Interviewer: The target is a DUF968 domain-containing protein from Pseudomonadota, with this sequence: MTRAEKDYLGRVAAIGCVLCKRLGYGETPAEIHHVREGQGMAQRAENWLAVPLCPEHHRGKTGIHGNRMALKQVKADEVDLLAWTIEELNS

The starting nanobody is: EVQVVESGGGLVQPGGSLRLSCAASGFTLTLAGDHVAWYRQAPGNQHERVAIILSQGRTSYPDSVKGRFTISRDNAKNTGYLQMNSLKSEDTAVYYCARIEFDDDTGLVLLYWGQGTQVTVSS

Computed backbone of the complex, before any changes:
């Protein structure tokens, strides 16, 4: 992992969970989830496709690796999470 | 210097169609890692993203335009497109193209905006 990638991931993590922000829960600590660009199981995760999610929204029951109900609540998909992350980094 | 120029706006009746174009010039934004997004802003409102296409083709749309708008890109021409069908009066806004670049040297993600193109949908 390059220095630029480390710095980017640090800035992404510092945003806090973008899904909590959209749900109105304020700032919550985040971990990194990688959006998949392409289709298929062999697609590698890229660090610049990283989005910040709290543990519940990342790995929890309602999160992206669970039943995705938190995403459905804000009518969003994984690409929307990335778009929001980029918007936060440039606000 | 990077410049982004939108075109294709205009006046159209409800139910009509328009195709917006987003040309970029300056340094190359055509390589893998670049994304294209379209935003719109009506008077008194905040910017709303209406489409995004990732560098390898994955897309997303909000429910307000899903099924009516289609984003695409032509990397050889360094140009993004927004096909807008079944236009409604609620679609009246200035439409902005954003080009997104990841800078491998600094780790920054940069958004480049155009000046906007007016779309007016009225009877």
């Amino acid at each position: 992992m390059t220095r630029a990638e480390k710095d980017y991931l640090g800035r992404v993590a510092a945003i806090g969970c973008v899904l909590c922000k959209r749900l109105g829960y304020g700032e919550t600590p985040a971990e990194i989830h990688h959006v998949r660009e392409g289709q298929g199981m062999a697609q590698r995760a890229e660090n610049w496709l990283a989005v910040p999610l709290c543990p519940e929204h990342h790995r929890g029951k309602t999160g992206i690796h669970g039943n995705r109900m938190a995403l459905k609540q804000v009518k969003a998909d994984e690409v929307d999470l990335l778009a929001w992350t980029i918007e936060e980094l440039n606000s | 210097e990077v410049q982004v120029v939108e075109s294709g706006g205009g006046l159209v009746q409800p139910g009509g169609s328009l195709r917006l174009s987003c040309a970029a010039s300056g340094f190359t934004l055509t390589l893998a890692g670049d994304h294209v997004a379209w935003y719109r802003q009506a008077p008194g409102n905040q910017h709303e993203r209406v489409a995004i296409i990732l560098s390898q083709g994955r897309t997303s749309y909000p429910d307000s335009v899903k099924g009516r708008f289609t984003i695409s890109r032509d990397n050889a021409k360094n140009t993004g497109y927004l096909q807008m069908n079944s236009l409604k009066s609620e679609d009246t806004a200035v439409y902005y193209c954003a080009r997104i670049e990841f800078d491998d040297d600094t780790g920054l993600v940069l958004l480049y905006w155009g000046q906007g193109t007016q779309v007016t949908v009225s009877s």

Designer: All the structures and effects here are predicted by modelling, and none has been checked by experiment.

Interviewer: How does the nanobody fare with Leu31Gly in CDR1 and Asp105Glu in CDR3?

Designer: It ranks higher than the start and becomes the current lead. Position 31 has no stable target contact either way, and Glu105, like the shorter aspartate, only grazes the target's Ala4. The binder's Val109 shifts its packing from target Tyr8 to Leu89, but the contacts don't clearly explain the gain.

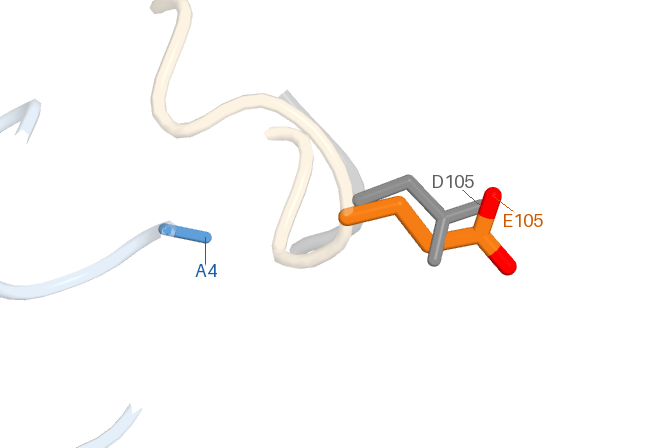
Asp105Glu beside target Ala4, with the old side chain gray, the new one orange and the target blue. Only one of the repeated predictions is pictured each time, with dashes for its possible hydrogen bonds; the description keeps to bonds found in a majority of the models.

Interviewer: What happens when Ala32Gly and Gly107Asn are added to that lead?

Designer: The design ranks far lower, with no reliable binding pose. In the lead, Ala32 rests against the target's Trp48, and Gly107 makes a backbone hydrogen bond to target Arg11. Removing a methyl group may cost packing, while asparagine may restrict a bend in CDR3.

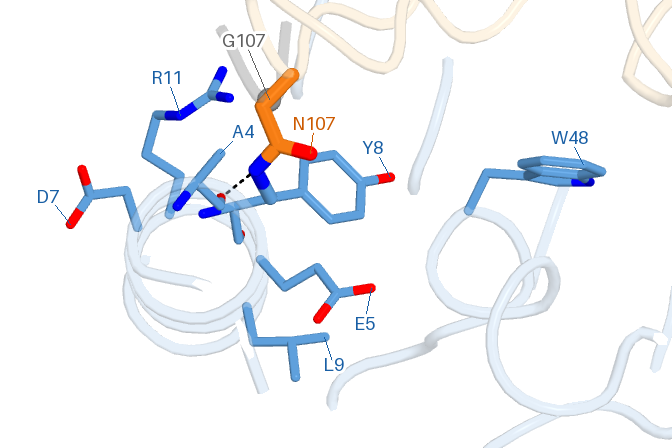
Gly107Asn near target Ala4, Tyr8 and Arg11.

Interviewer: And Arg58Asp in CDR2 with Val109Met in CDR3?

Designer: The calculation strongly disfavors them and cannot place the binder with confidence. Arg58 normally hydrogen-bonds to the target's Arg36 backbone, forms a salt bridge with Glu78 and lies against Val79. Aspartate would probably repel that glutamate, and methionine may fit poorly where valine meets target Leu89.

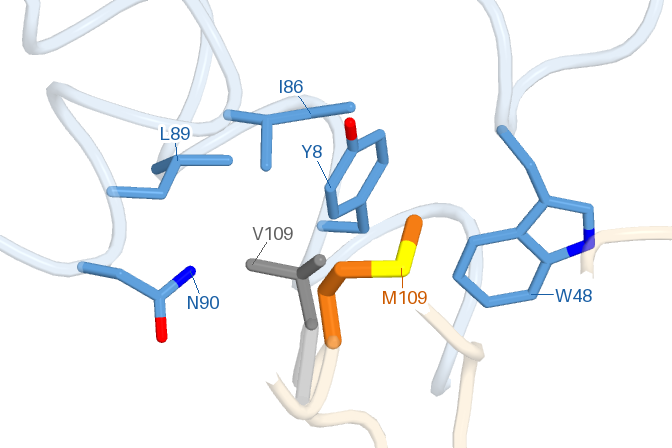
Val109Met laid onto the lead's pose, near target Ile86, Leu89 and Asn90.

Interviewer: What about Leu54Ile with Phe102Leu?

Designer: Predicted affinity decreases. In CDR2, Ile54 still reaches the target's Val79 and Leu82 but no longer Glu37, which also loses its hydrogen bond from the binder's Ser55. In CDR3, Leu102 retains target Tyr8 and Trp48 but gives up Ile86. Both replacements are hydrophobic, so shape and reach seem to matter.

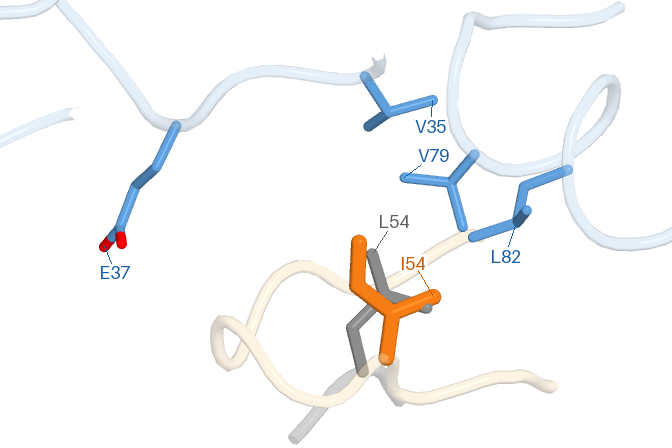
Leu54Ile among target Val35, Glu37, Val79 and Leu82.

Interviewer: How do Gln56Asp and Ser60Ala, both in CDR2, compare with the lead?

Designer: They rank lower. Gln56 has packing and a backbone hydrogen bond with the target's Glu37, which Asp56 hardly reaches. Ala60 sits against target Val79 and Asp80 but lacks the hydroxyl that bonds to Asp77 and Asp80. The binder's Ser55, Arg58 and Thr106 also lose polar links, to target Glu37, Glu78 and Arg11 respectively.

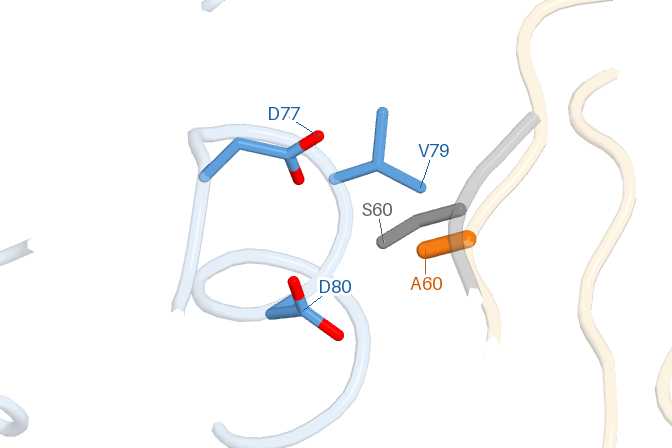
Ser60Ala beside target Asp77, Val79 and Asp80.

Interviewer: Suppose Ser60Ala comes with Glu105Asp instead.

Designer: The predicted effect is negative. Alanine again keeps target Val79 while forfeiting the hydrogen bonds to the aspartates, a plausible cost. Position 105 still just brushes target Ala4. Nearby, the binder's Thr106 loses its backbone bond to target Arg11, and Val109 swaps target Leu89 for Tyr8.

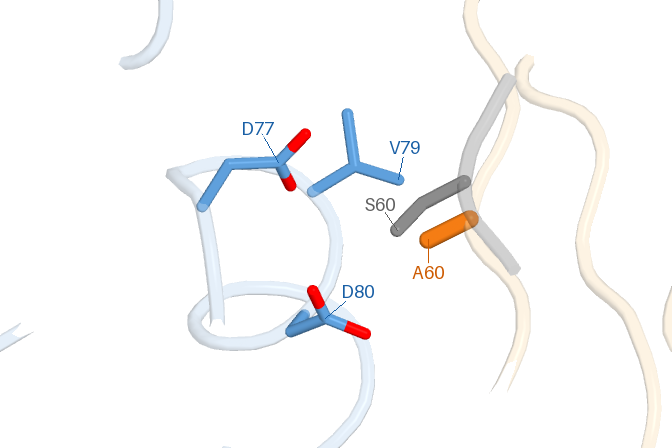
Ser60Ala with Asp77, Val79 and Asp80 of the target.

Interviewer: What do Ser55Thr and Gly107Asp do?

Designer: They are predicted to destabilize the complex greatly, leaving no dependable pose. The lead uses Ser55 to hydrogen-bond to target Glu37, and Gly107 for the backbone bond to target Arg11. An aspartate near arginine might look attractive, but the loop may depend on glycine's flexibility. Threonine could also contribute.

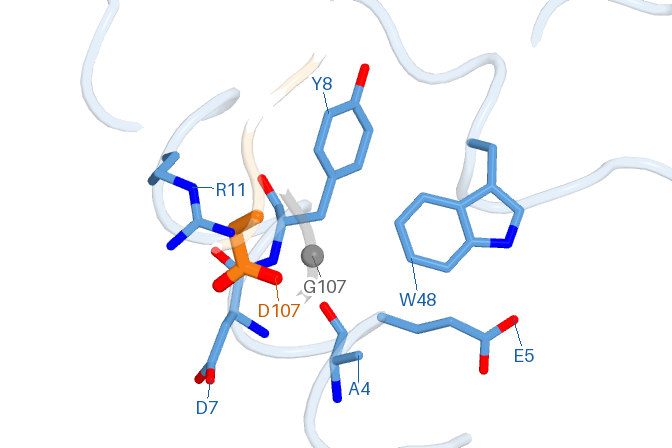
Gly107Asp laid onto the lead's pose, near target Asp7, Tyr8 and Arg11.

Interviewer: And Thr59Ile with Val109Thr?

Designer: That design ranks much lower, and its placement is uncertain. Thr59 only skims the target's Asp77 and Val79, so its contacts explain little. Threonine at 109 is about valine's size but would bring a hydroxyl to a hydrophobic contact with target Leu89, which may be costly.

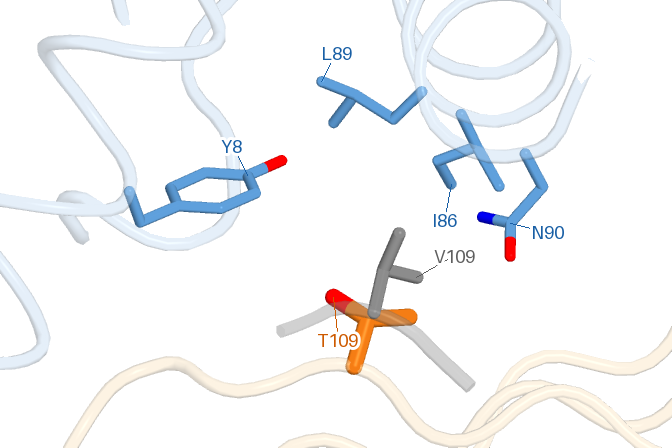
Val109Thr laid onto the lead's pose, near target Tyr8, Ile86 and Leu89.

Interviewer: How about Ser60Asp with Val109Leu?

Designer: Predicted affinity decreases sharply, and no convincing pose emerges. Asp60 would put a negative charge where serine bonds to the target's Asp77 and Asp80, so repulsion is likely. Leucine keeps position 109 hydrophobic but alters the shape offered to target Leu89.

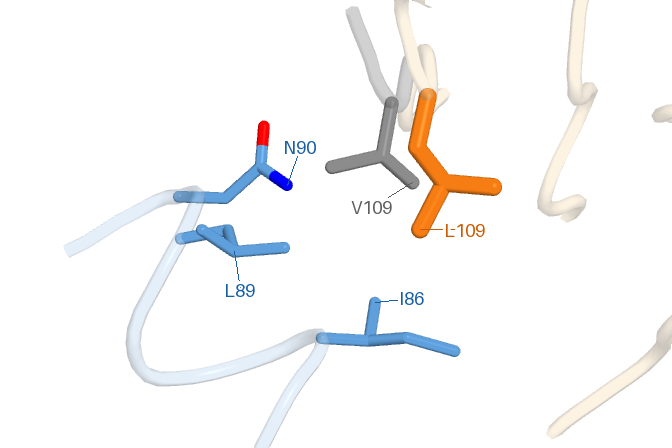
Val109Leu laid onto the lead's pose, beside target Ile86, Leu89 and Asn90.

Interviewer: What is the outcome for Ser60Arg with Ile100Lys?

Designer: The predicted effect is strongly negative, with no trustworthy pose. Arginine complements the charge of the target's aspartates but may be too large for serine's place. In CDR3, lysine introduces a charge where Ile100 makes hydrophobic contact with target Ile86. Either could be responsible.

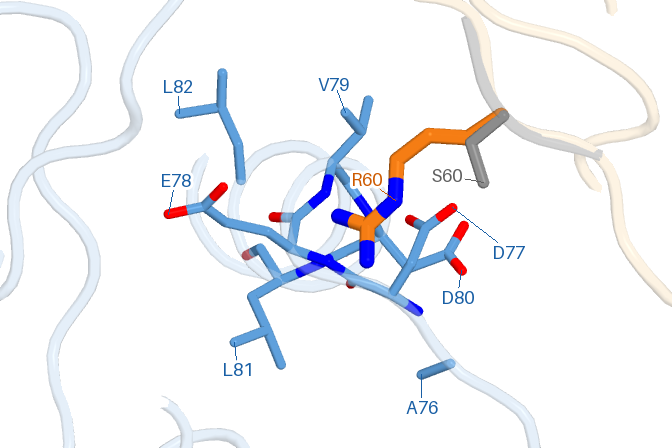
Ser60Arg laid onto the lead's pose, near target Asp77, Val79 and Asp80.

Interviewer: And Ser60Leu with Leu111Phe?

Designer: The pair is heavily disfavored by the calculation, which leaves the binding geometry unresolved. Leucine cannot reproduce serine's hydrogen bonds to target Asp77 and Asp80, and phenylalanine may crowd the spot where Leu111 of CDR3 meets target Asn90.

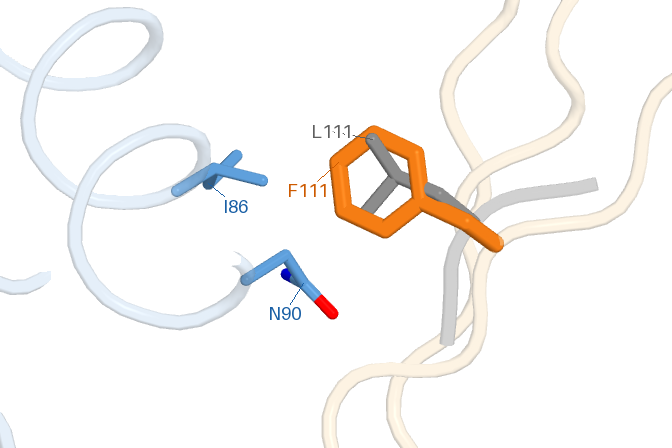
Leu111Phe beside target Ile86 and Asn90.

Interviewer: Where does Ser55Thr with Gly107Ile rank?

Designer: Lower than the current lead. Thr55 holds target Glu37 through a backbone hydrogen bond in place of serine's bond. Ile107 gains packing against target Glu5 and Tyr8, but the binder's backbone bonds from positions 106 and 107 to target Arg11 disappear. The added packing apparently doesn't compensate.

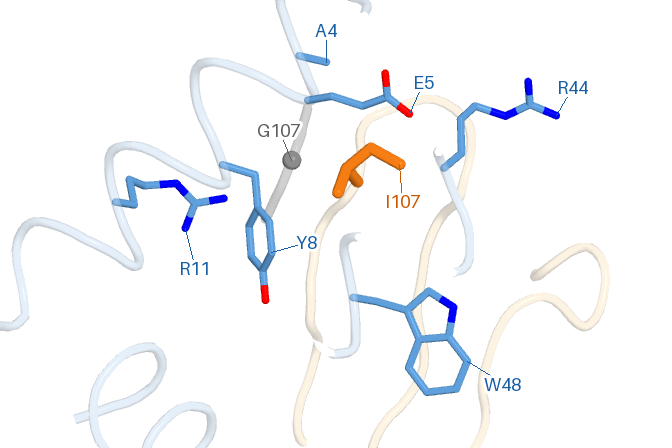
Gly107Ile near target Glu5, Tyr8 and Arg11.

Interviewer: What comes of combining Gln56Asp and Glu105Asp?

Designer: Predicted affinity decreases a great deal. Position 56 leaves target Glu37 for packing and a salt bridge with Arg36, while 105 remains marginal. The binder's Ser55 loses target Glu37, and Arg58 loses target Val79. There are gains, including a salt bridge from binder Asp104 to target Arg44, but the original CDR2 arrangement seems to be worth more.

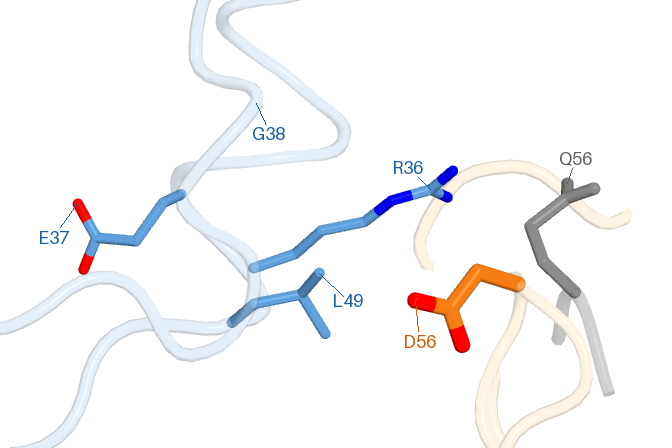
Gln56Asp near target Arg36, Glu37, Gly38 and Leu49.

Interviewer: What about Asp104Phe and Leu108Glu in CDR3?

Designer: They are predicted to stabilize the complex, and this design becomes the current lead. Asp104 scarcely contacts the target's Ala4 and Trp48, whereas Phe104 settles against Trp48, plausibly a good match between aromatic rings. The binder's Val109 also regains target Tyr8. Glu108, like leucine, only grazes target Arg11, though its opposite charge might help. Neither substitution can be credited alone.

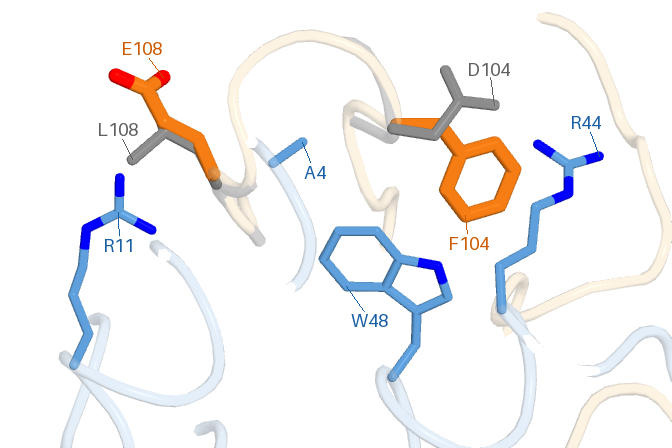
Asp104Phe and Leu108Glu with target Ala4, Arg11, Arg44 and Trp48.

Interviewer: From that lead, how do His35Ile and Gly107Leu fare?

Designer: The design ranks lower. In CDR1, His35 lightly touches target Leu49, Leu82 and Ile86, while Ile35 leans on Trp48. Leu107 preserves the backbone bond to target Arg11 and adds packing with Ala4. The binder's Ile52 and Gly57 gain contacts too, so the interface doesn't account for the drop.

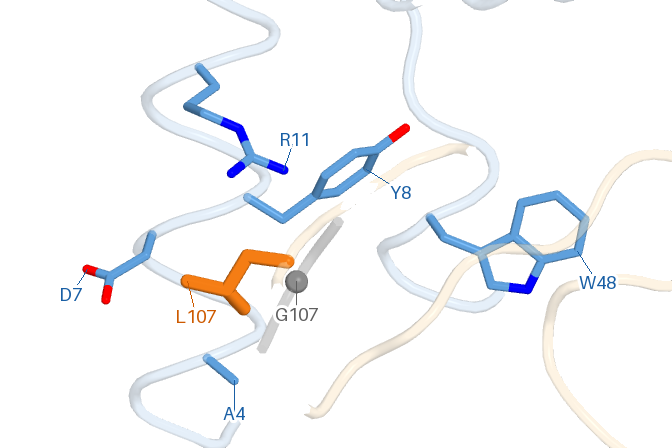
Gly107Leu near target Ala4, Tyr8 and Arg11.

Interviewer: And Gln56Asp with Phe104Asp?

Designer: The predicted effect is large and negative. The pose shifts, Asp56 has no lasting target contact, and the binder's Leu54 and Ser55 both let go of target Glu37. Repulsion between Asp56 and that glutamate is a possible cause. Position 104 also loses most of its contact with target Trp48.

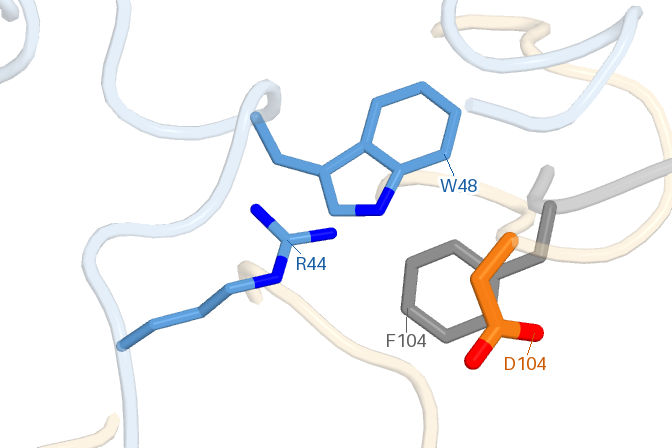
Phe104Asp beside target Arg44 and Trp48.

Interviewer: What do Leu54Lys and Ser55Thr give?

Designer: A design that ranks far lower and has no credible pose. Leu54 lies against the target's Glu37, Val79 and Leu82. Lysine might suit the glutamate, but probably not the hydrophobic pair, and threonine's extra methyl could disturb Ser55's hydrogen bonds to Glu37.

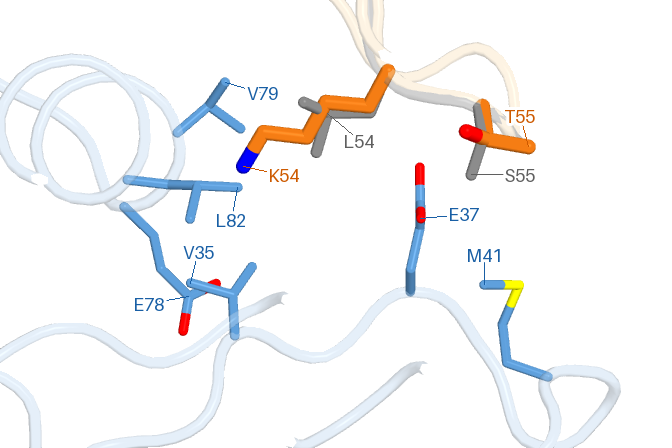
Leu54Lys and Ser55Thr laid onto the lead's pose, near target Glu37, Val79 and Leu82.

Interviewer: How about Gly33Pro in CDR1 with Phe104Asp?

Designer: The calculation favors this design, making it the current lead. Gly33 has no persistent target contact, but Pro33 packs against target Trp48, as does the binder's Ala32. Meanwhile Asp104 largely releases that tryptophan, and Val109 loses target Tyr8. CDR1 appears to take over the Trp48 contact, perhaps helped by proline's rigidity, though the two substitutions aren't separated.

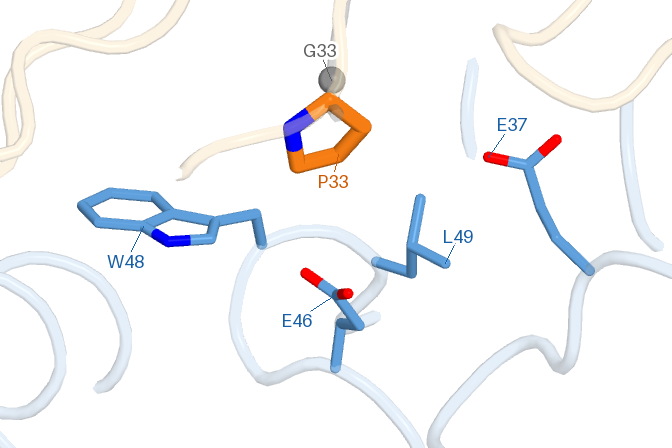
Gly33Pro near target Glu37, Glu46, Trp48 and Leu49.

Interviewer: And adding Gln56Asp and Glu105Thr to that?

Designer: They are predicted to destabilize the complex substantially, so the lead stands. The binder shifts, neither new residue holds a steady contact, and Leu54, Ser55 and position 56 all lose target Glu37. Since Glu105 only brushes target Ala4, disruption of CDR2 seems the likelier explanation.

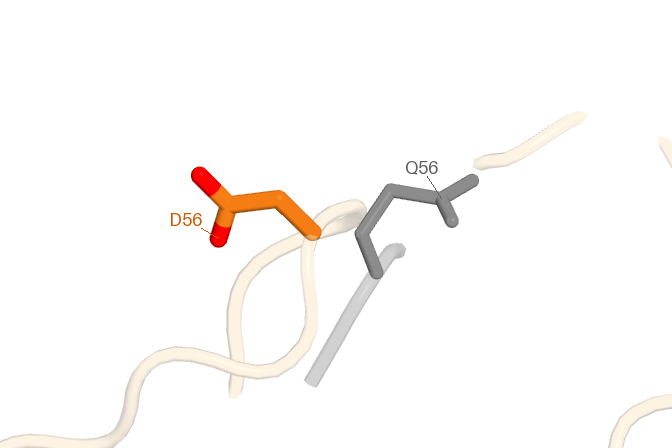
Gln56Asp with the old binder laid onto the new pose, where no target residue is close enough to draw.

Interviewer: Which design ranks highest overall?

Designer: The one carrying Leu31Gly, Gly33Pro, Asp105Glu and Leu108Glu, with position 104 back at aspartate. It ranks far higher than the start, and its interface is predicted with confidence. Its sequence is: EVQVVESGGGLVQPGGSLRLSCAASGFTLTGAPDHVAWYRQAPGNQHERVAIILSQGRTSYPDSVKGRFTISRDNAKNTGYLQMNSLKSEDTAVYYCARIEFDDETGEVLLYWGQGTQVTVSS

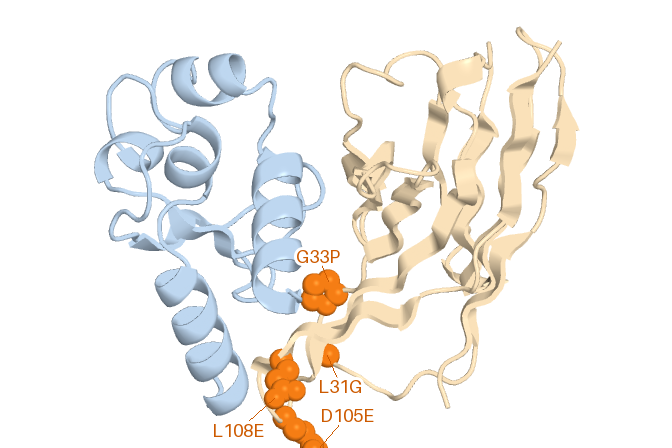
The whole final complex, with the target pale blue, the binder pale orange and side chains that differ from the start as orange spheres.

Interviewer: What does this target want from a binder?

Designer: The predictions favor a CDR2 fitted to a surface that mixes acidic and hydrophobic residues. Leu54 covers target Val79 and Leu82, neutral Ser55 and Gln56 hold target Glu37, positive Arg58 pairs with target Glu78, and Ser60 offers a small hydroxyl to target Asp77 and Asp80. In the framework, Tyr39 bonds to target Glu87 and Arg49 pairs with target Asp80 and Glu87, though neither is varied here.

They also favor nonpolar packing: the binder's Ala32 and Pro33 on target Trp48, aromatic Phe102 across target Tyr8, Trp48 and Ile86, and Ile100, Val109 and Leu111 along the target helix bearing Ile86, Leu89 and Asn90. Thr106 and Gly107 supply backbone bonds to target Arg11.

Every design with aspartate at 56, or with a replacement for Leu54, Ser55, Ser60, Gly107 or Val109, ranks lower. Those substitutions all come in pairs, so individual blame is an inference, but the predictions favor avoiding them, even when they offer an extra contact or a complementary charge.